Reshaping a helical minibinder against a CheY-like receiver domain

The target, a CheY-like response regulator receiver domain from Desulfatibacillum: MDMPEILIIDDEKEICTIFKMTLERAGYSVRAAQDGDEGIRLLKEKPVDLLIVDIIMPDKDGIETIVETRKNSPHVKIMAVSGGGRISSNEYLRMAKTLGANVTLEKPVTRDVLLSTVKELLG

The starting binder, 70 residues long: SERLDEILDEFLEALKRLLERGGSPEEVEEIFERYLRRVRREAKNEEEALSFESRLKPPMEVVKRIVRRR

Modelled complex:
Amino acid sequence: MDMPEILIIDDEKEICTIFKMTLERAGYSVRAAQDGDEGIRLLKEKPVDLLIVDIIMPDKDGIETIVETRKNSPHVKIMAVSGGGRISSNEYLRMAKTLGANVTLEKPVTRDVLLSTVKELLG
Amino acid sequence: SERLDEILDEFLEALKRLLERGGSPEEVEEIFERYLRRVRREAKNEEEALSFESRLKPPMEVVKRIVRRR
Repeated sequence: MDMPEILIIDDEKEICTIFKMTLERAGYSVRAAQDGDEGIRLLKEKPVDLLIVDIIMPDKDGIETIVETRKNSPHVKIMAVSGGGRISSNEYLRMAKTLGANVTLEKPVTRDVLLSTVKELLG
Repeated sequence: SERLDEILDEFLEALKRLLERGGSPEEVEEIFERYLRRVRREAKNEEEALSFESRLKPPMEVVKRIVRRR
């Protein structure tokens, strides 16, 4: 009856499409947003069990999304993803973990790693 | 070094607590300066200090941006 709800926030449309398809085939209910403001709005509209967030985005970065999620929805599991080839991603992932991410992953995230990590978090 | 990594972790925790209590951009900069002075005191030479300073800046800039938007 109650399928786990997953929200993906990533400004790369192709990533959102691939993750959504992969997770839906595995039996999860998935929504996607391509920026942080849309993502926060979606978090408020419907309960989310897992947030998958790209921590490097041009407008509202994923760190801010993690901070707001922990403040407003402290039980949501958070998978933070970093990559796209720029930047000291190690420091951003470390910060994401400190600020409340349950797991951090570097892109590219393979299908198997995505599925196993989601299963471990949602349990 | 392991000592400087511990300073980074403490810095990130201080930024987390500032976000939780609702801080200002000036308070973010005060925390950054405090930890920068600690790094400069504990680094073995200028090269190590500059390298570690570059690791403190991204989190500082992110948190400063967050508190400015509030």

The site is a largely helical face of the target. Binder helix 1 lies along the target's Arg94, Met95, Thr98 and Leu99, while helix 3 runs past its Glu91, Tyr92, Met95, Ile63, Asp61 and Glu64. All structures and binding effects here are computed, not measured. Each mutant is compared with the parent sequence, the best binder so far.

What does L19W + R69K do? Binder Leu19, in helix 1, rests on target Leu99, and Arg69, in helix 3, packs and forms a salt bridge with target Glu64. The result is a large predicted loss, with no reliable pose. Lysine keeps the charge, so tryptophan's bulk is the likelier cause, though the pair cannot show this.

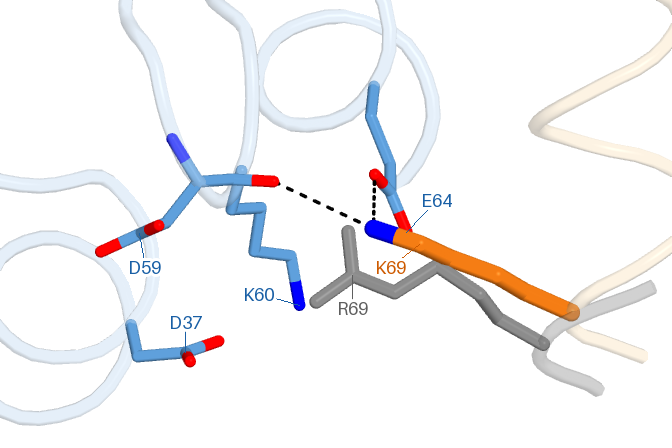
R69K near target Asp59, Lys60 and Glu64, with the old side chain gray, the new one orange and target residues blue. The close-ups each come from a single predicted structure, whose polar contacts are dashed; a bond that most other predictions lack is treated as absent in the text.

How does K16V + R65H fare? Binder Lys16 lies against target Thr98 and Leu99 and hydrogen-bonds to the Thr98 backbone, while Arg65 pairs with target Asp61. This mutant is far less likely to bind, by the model, and cannot be placed with confidence. Valine lacks lysine's reach and histidine is mostly uncharged, so either may be responsible.

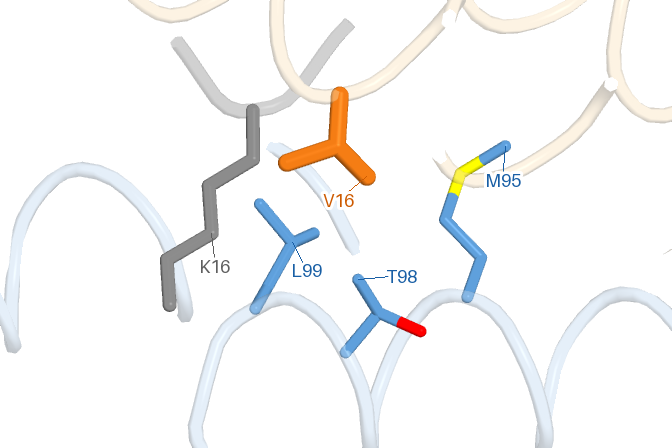
K16V beside target Met95, Thr98 and Leu99.

What follows from D5E + L8Q, both in helix 1? Binder Asp5 only grazes target Arg94, and Leu8 packs against it. The pair is predicted to boost binding greatly and becomes the parent sequence. The longer Glu5 reaches Arg94 for a salt bridge, and Gln8 keeps the packing while hydrogen-bonding to target Glu91 and Arg94. Polar partners plausibly suit this charged patch, although neither mutation can be credited alone.

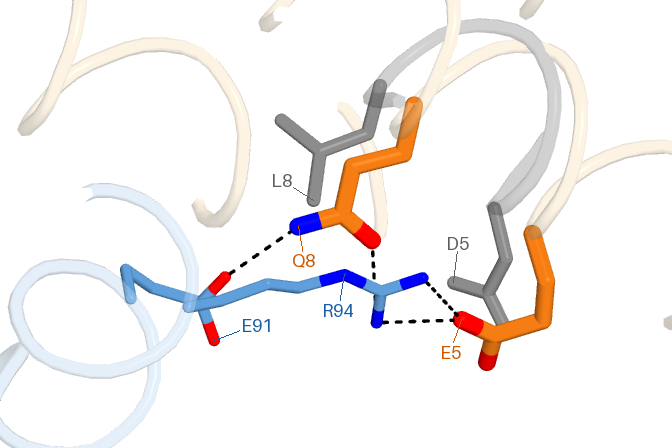
L8Q and D5E with target Glu91 and Arg94.

What is the effect of V62I? Binder Val62, in helix 3, sits against target Ile63 and Tyr92. The mutation is predicted to diminish binding. Ile62 also reaches target Met95, but binder Pro58 leaves target Ser88 and Tyr92, and binder Arg70 nears the like-charged target Lys71. The extra methylene may nudge the helix out of position.

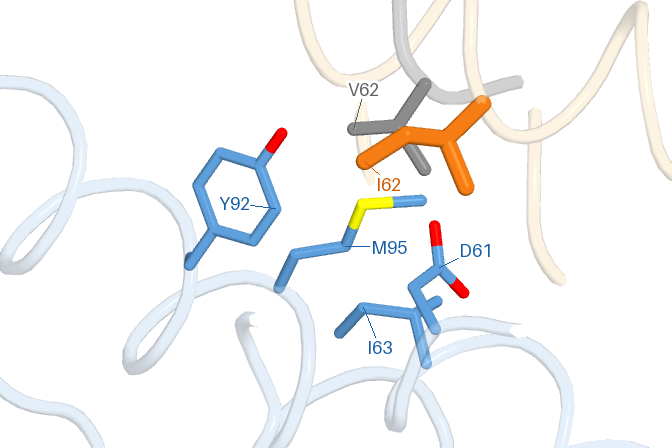
V62I among target Asp61, Ile63, Tyr92 and Met95.

How does P58E compare? Binder Pro58 nestles against target Ser88 and Tyr92. The outcome is a predicted loss. Glu58 retains Tyr92 but not Ser88, and in helix 1, Gln8 loses its hydrogen bond to target Arg94 and Leu12 its contact with target Met95. A compact ring seems to seat the binder better than a flexible acid.

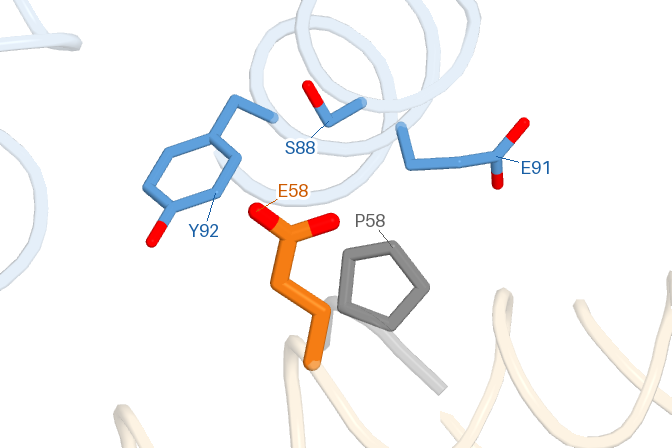
P58E near target Ser88, Glu91 and Tyr92.

What happens with L19Y + R70K? In this parent sequence, Leu19 only brushes target Val67 and Leu99, and Arg70, at the binder's tail, skims Val67. Predicted binding falls sharply, and no dependable pose emerges. Both aromatic replacements at position 19 have coincided with this result, suggesting limited room, though each came with another mutation.

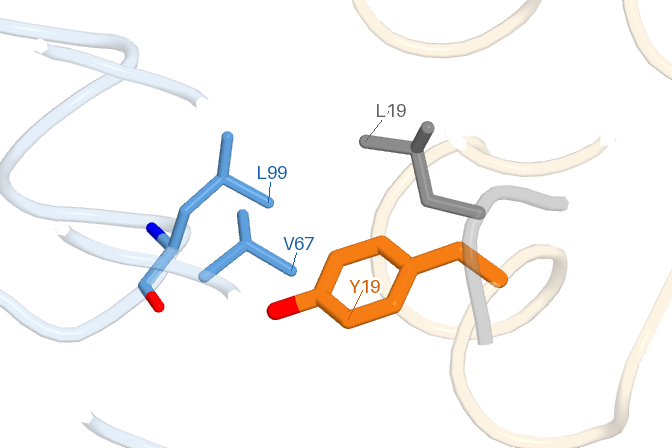
L19Y beside target Val67 and Leu99.

Where does K16D + R69E lead? Binder Lys16 holds target Thr98 and Leu99, and Arg69 bridges to target Glu64. Reversing both charges brings a large predicted loss and leaves the pose uncertain. Glu69 would presumably repel Glu64, while the short Asp16 could hardly replace lysine's packing.

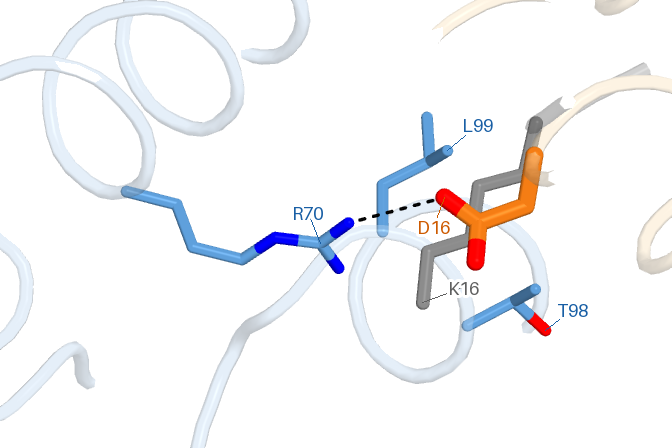
K16D with target Arg70, Thr98 and Leu99.

What about L12V + E13D? Binder Leu12 packs on target Arg94, Met95 and Thr98, whereas Glu13 hardly meets Thr98. By the model, this mutant is much less likely to bind. Val12 no longer reaches Arg94, and Asp13 stays marginal. Thinner packing is a plausible cause, and both new residues also favor helices less than the old ones.

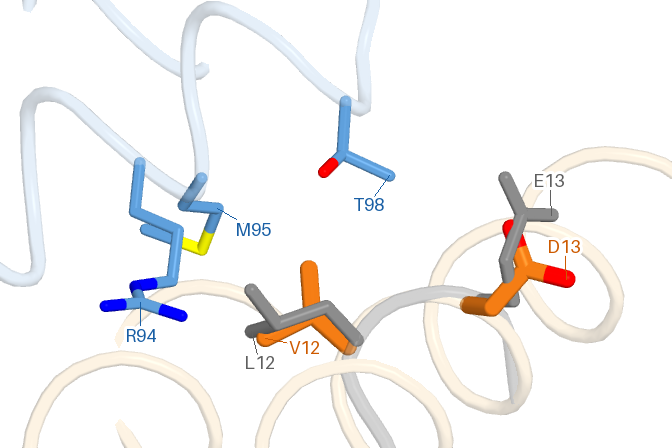
L12V and E13D facing target Arg94, Met95 and Thr98.

What does R55Y + R69N change? Binder Arg55 packs and pairs with target Glu91, close to the like-charged target Arg94, and Arg69 pairs with target Glu64. The mutations are predicted to diminish binding severely. Tyr55 keeps only the packing, Asn69 has no lasting contact, and binder Glu5 and Gln8 lose their polar links to Arg94. Removing positive charge from both ends of helix 3 probably costs too much.

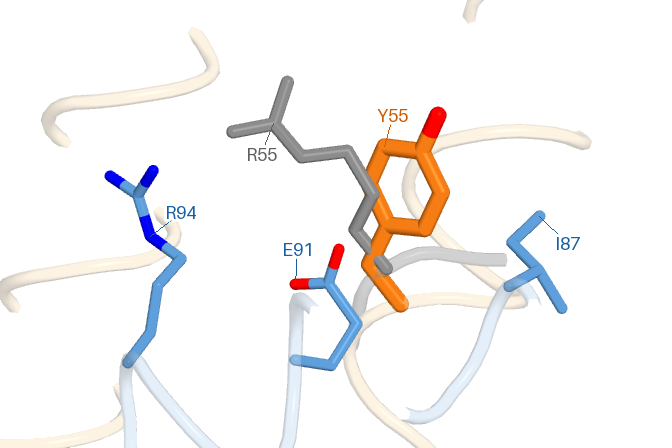
R55Y near target Ile87, Glu91 and Arg94.

How does R65A + I66K turn out? Binder Arg65 forms a salt bridge with target Asp61, and Ile66 leans on target Glu64. A large predicted loss follows. Ala65 makes no stable contact, while Lys66 stays on Glu64 and finds a salt bridge to target Glu68. That new pairing apparently cannot make up for losing the arginine, the hydrophobic isoleucine, or both.

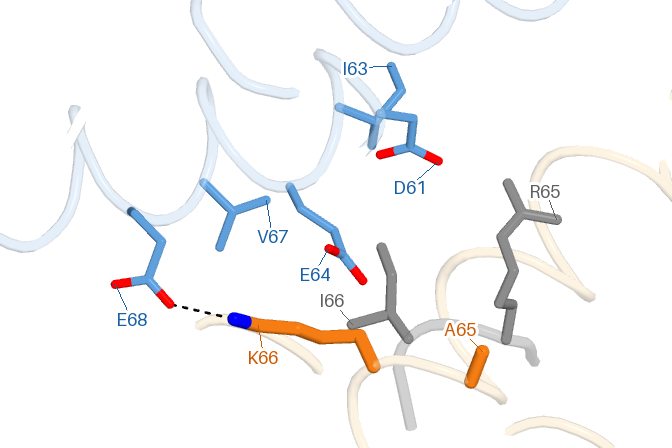
I66K and R65A with target Asp61, Ile63, Glu64, Val67 and Glu68.

What comes of E5D + R55K? Binder Glu5 pairs with target Arg94, and Arg55 with target Glu91. Predicted binding is about unchanged, and the parent sequence stays. Asp5 falls short of Arg94, Lys55 packs on Glu91 without a salt bridge, and Gln8 loses its hydrogen bond to Arg94. These links may be dispensable, or their loss may be offset because position 55 no longer crowds Arg94 with like charge.

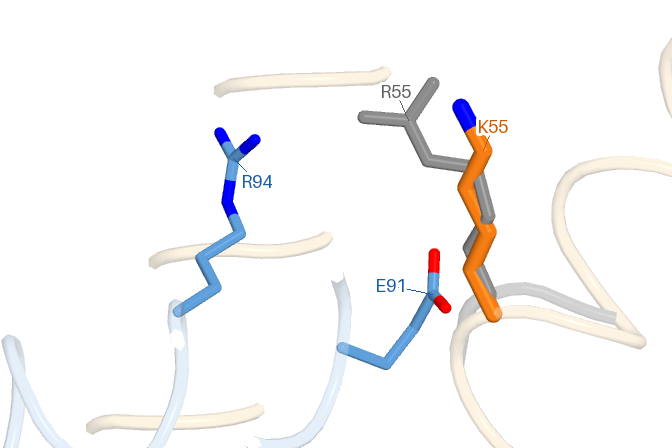
R55K beside target Glu91 and Arg94.

What does K16F do on its own? Binder Lys16 again starts against target Thr98 and Leu99, bonded to the Thr98 backbone. The mutant is far less likely to bind, by the model, and has no trustworthy pose. Together with the valine and aspartate mutants, this suggests that the spot suits a long, slender side chain with a positive tip.

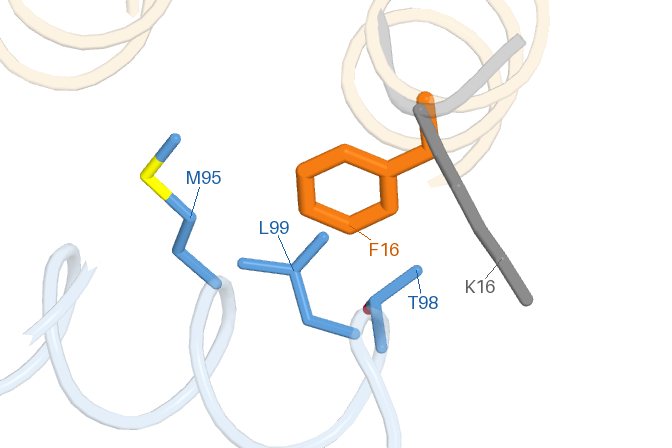
K16F near target Met95, Thr98 and Leu99.

How does D9E + E13M perform? Binder Asp9 has a salt bridge to target Arg94, and Glu13 lies at the fringe of target Thr98. The pair gives a predicted loss. Glu9 holds no steady contact, Met13 remains peripheral, and binder Gln8, Leu12 and Lys16 all shed interactions. Aspartate's length may matter for meeting Arg94, though Met13 could share the blame.

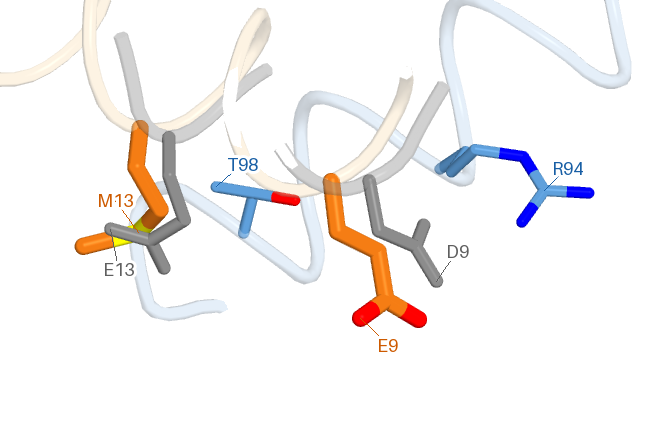
E13M and D9E with target Arg94 and Thr98.

What results from R41E + P59L? Binder Arg41, in helix 2, has no regular target contact, and Pro59 touches target Met95. This is a predicted gain, and the mutant becomes the parent sequence. Glu41 stays off the interface, while Leu59 contacts both Met95 and target Ile63. Along helix 3, Arg55 gains a backbone hydrogen bond to target Ser88, Leu56 meets target Glu91, and Ile66 meets Ile63. In helix 1, Gln8 lets go of target Arg94 and Lys16 loses its bond to the target backbone. Fuller hydrophobic packing and one less proline in the helix probably help, but R41E may contribute.

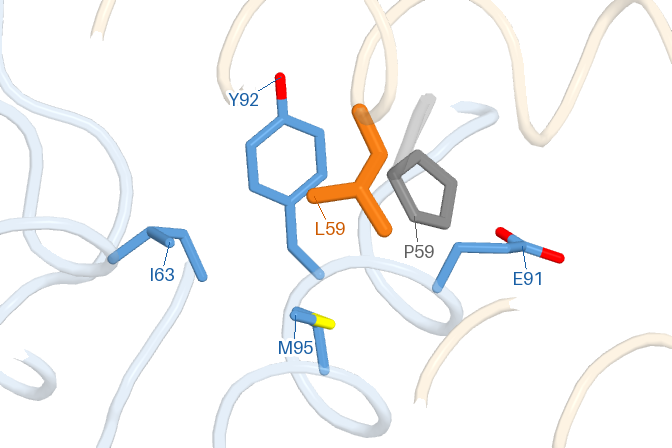
P59L among target Ile63, Glu91, Tyr92 and Met95.

What happens with L56P? Binder Leu56 now packs against target Glu91. The mutation is predicted to diminish binding greatly. Pro56 loses that contact, and neighboring Arg55 gives up its links to target Ser88 and Glu91 while nearing target Arg94. Proline lacks a backbone amide hydrogen and likely distorts this stretch of helix.

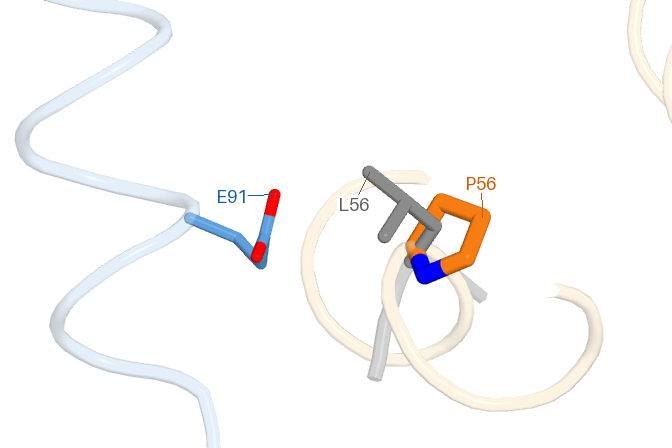
L56P beside target Glu91.

How does L59V compare? Binder Leu59 lies on target Ile63 and Met95. The model finds this mutant about as likely to bind, and the parent sequence is kept. Val59 holds Met95 and trades Ile63 for target Glu91 and Tyr92, so either aliphatic shape seems acceptable.

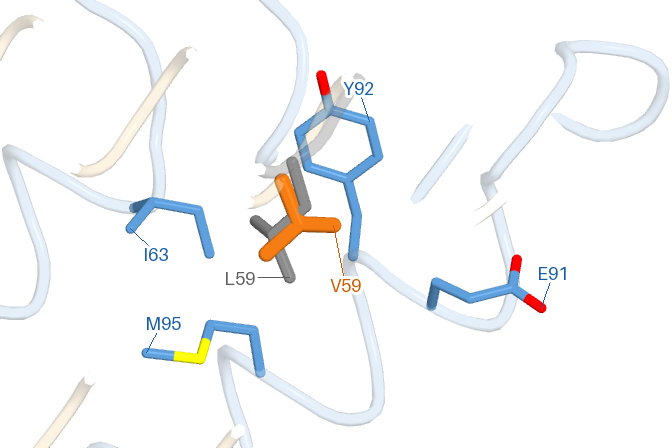
L59V with target Ile63, Glu91, Tyr92 and Met95.

What does V62I do now that position 59 is leucine? Binder Val62 still rests on target Ile63 and Tyr92. This time the predicted loss is large. Ile62 leaves both for target Asp61, and binder Ile66 also comes off Ile63. The space again appears too tight for a larger side chain.

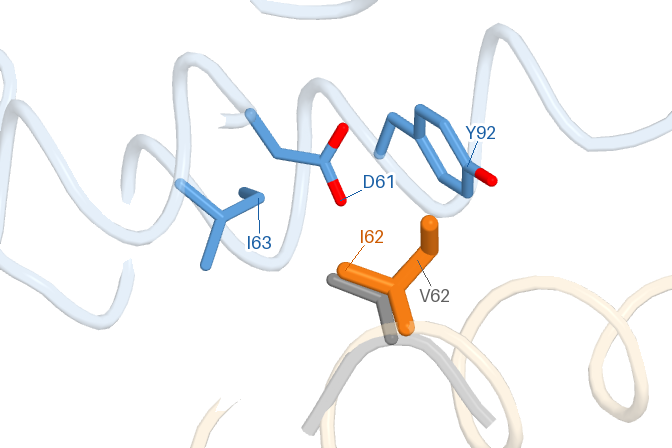
V62I near target Asp61, Ile63 and Tyr92.

What is the effect of E5D + R69K? Binder Glu5 by now only skims target Arg94, and Arg69 pairs with target Glu64. Predicted binding hardly moves, so the parent sequence stands. Asp5 is just as marginal, and Lys69 keeps the salt bridge and packs on Glu64. Either positive residue seems to serve, which points to tryptophan as the trouble in L19W + R69K.

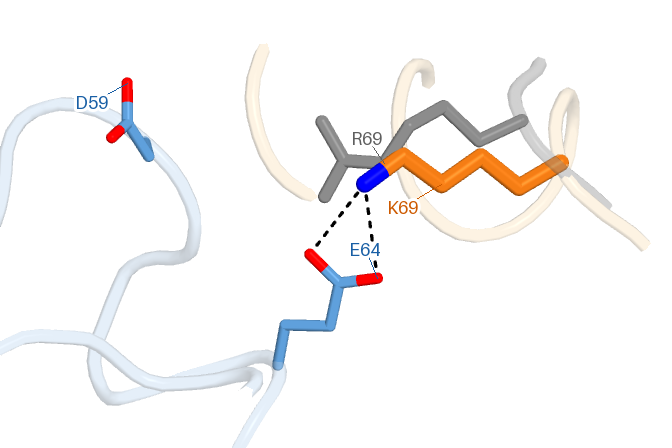
R69K with target Asp59 and Glu64.

And what does V62T do? Binder Val62 contacts target Ile63 and Tyr92. The mutation is predicted to boost binding and is carried forward. Thr62 gives up Ile63 but packs on Tyr92 and hydrogen-bonds to it. Binder Pro58 gains a backbone hydrogen bond to Tyr92, Leu59 packs on that tyrosine too, and Leu15 reaches target Met95. Threonine probably works because it adds a hydroxyl while staying about the size of valine.

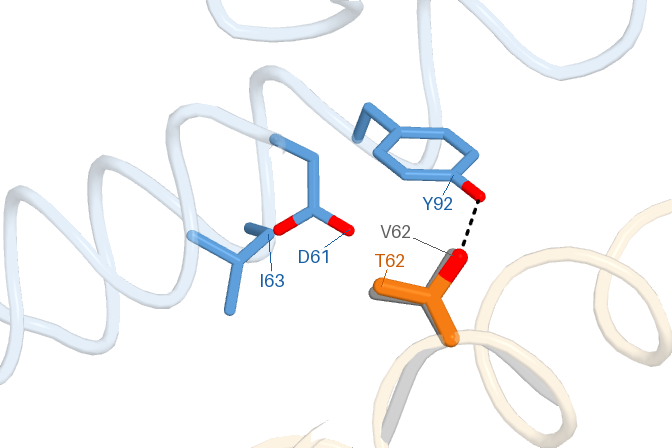
V62T beside target Asp61, Ile63 and Tyr92.

The best design overall carries D5E + L8Q + R41E + P59L + V62T. It has a confidently modelled interface and is far more likely to bind than the starting binder, by the model.

Its sequence is: SERLEEIQDEFLEALKRLLERGGSPEEVEEIFERYLRRVREEAKNEEEALSFESRLKPLMETVKRIVRRR

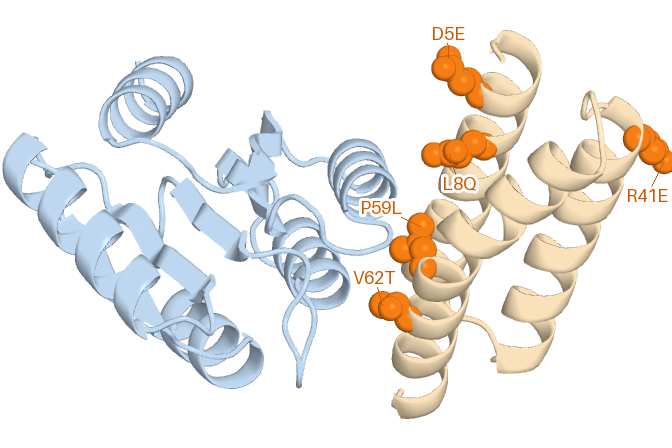
The final complex, with the target pale blue, the binder pale orange and side chains that differ from the start as orange spheres.

For this target, the predictions favor a mostly hydrophobic center on its Tyr92, Met95 and Ile63, supplied by binder Leu12, Leu15, Pro58, Ile66 and leucine or valine at 59. Position 62 does best with a small residue that can hydrogen-bond to Tyr92. Binder Lys16 should lie along target Thr98 and Leu99, with Leu19 near target Val67 and Leu56 on target Glu91.

Around that center, the predictions favor complementary charges: binder Asp9 for target Arg94, Arg65 for target Asp61, and arginine or lysine at 55 and 69 for target Glu91 and Glu64. Polar residues at binder positions 5 and 8 bring a large predicted gain together, although their contacts do not persist in the final model.

The clearest things to avoid are isoleucine at binder position 62, proline at 56, glutamate at 58 and phenylalanine at 16. On the less certain evidence of paired mutations, the predictions also disfavor aromatics at 19, shorter side chains at 12 or 16, a longer acid at 9, and removing the positive charges of helix 3.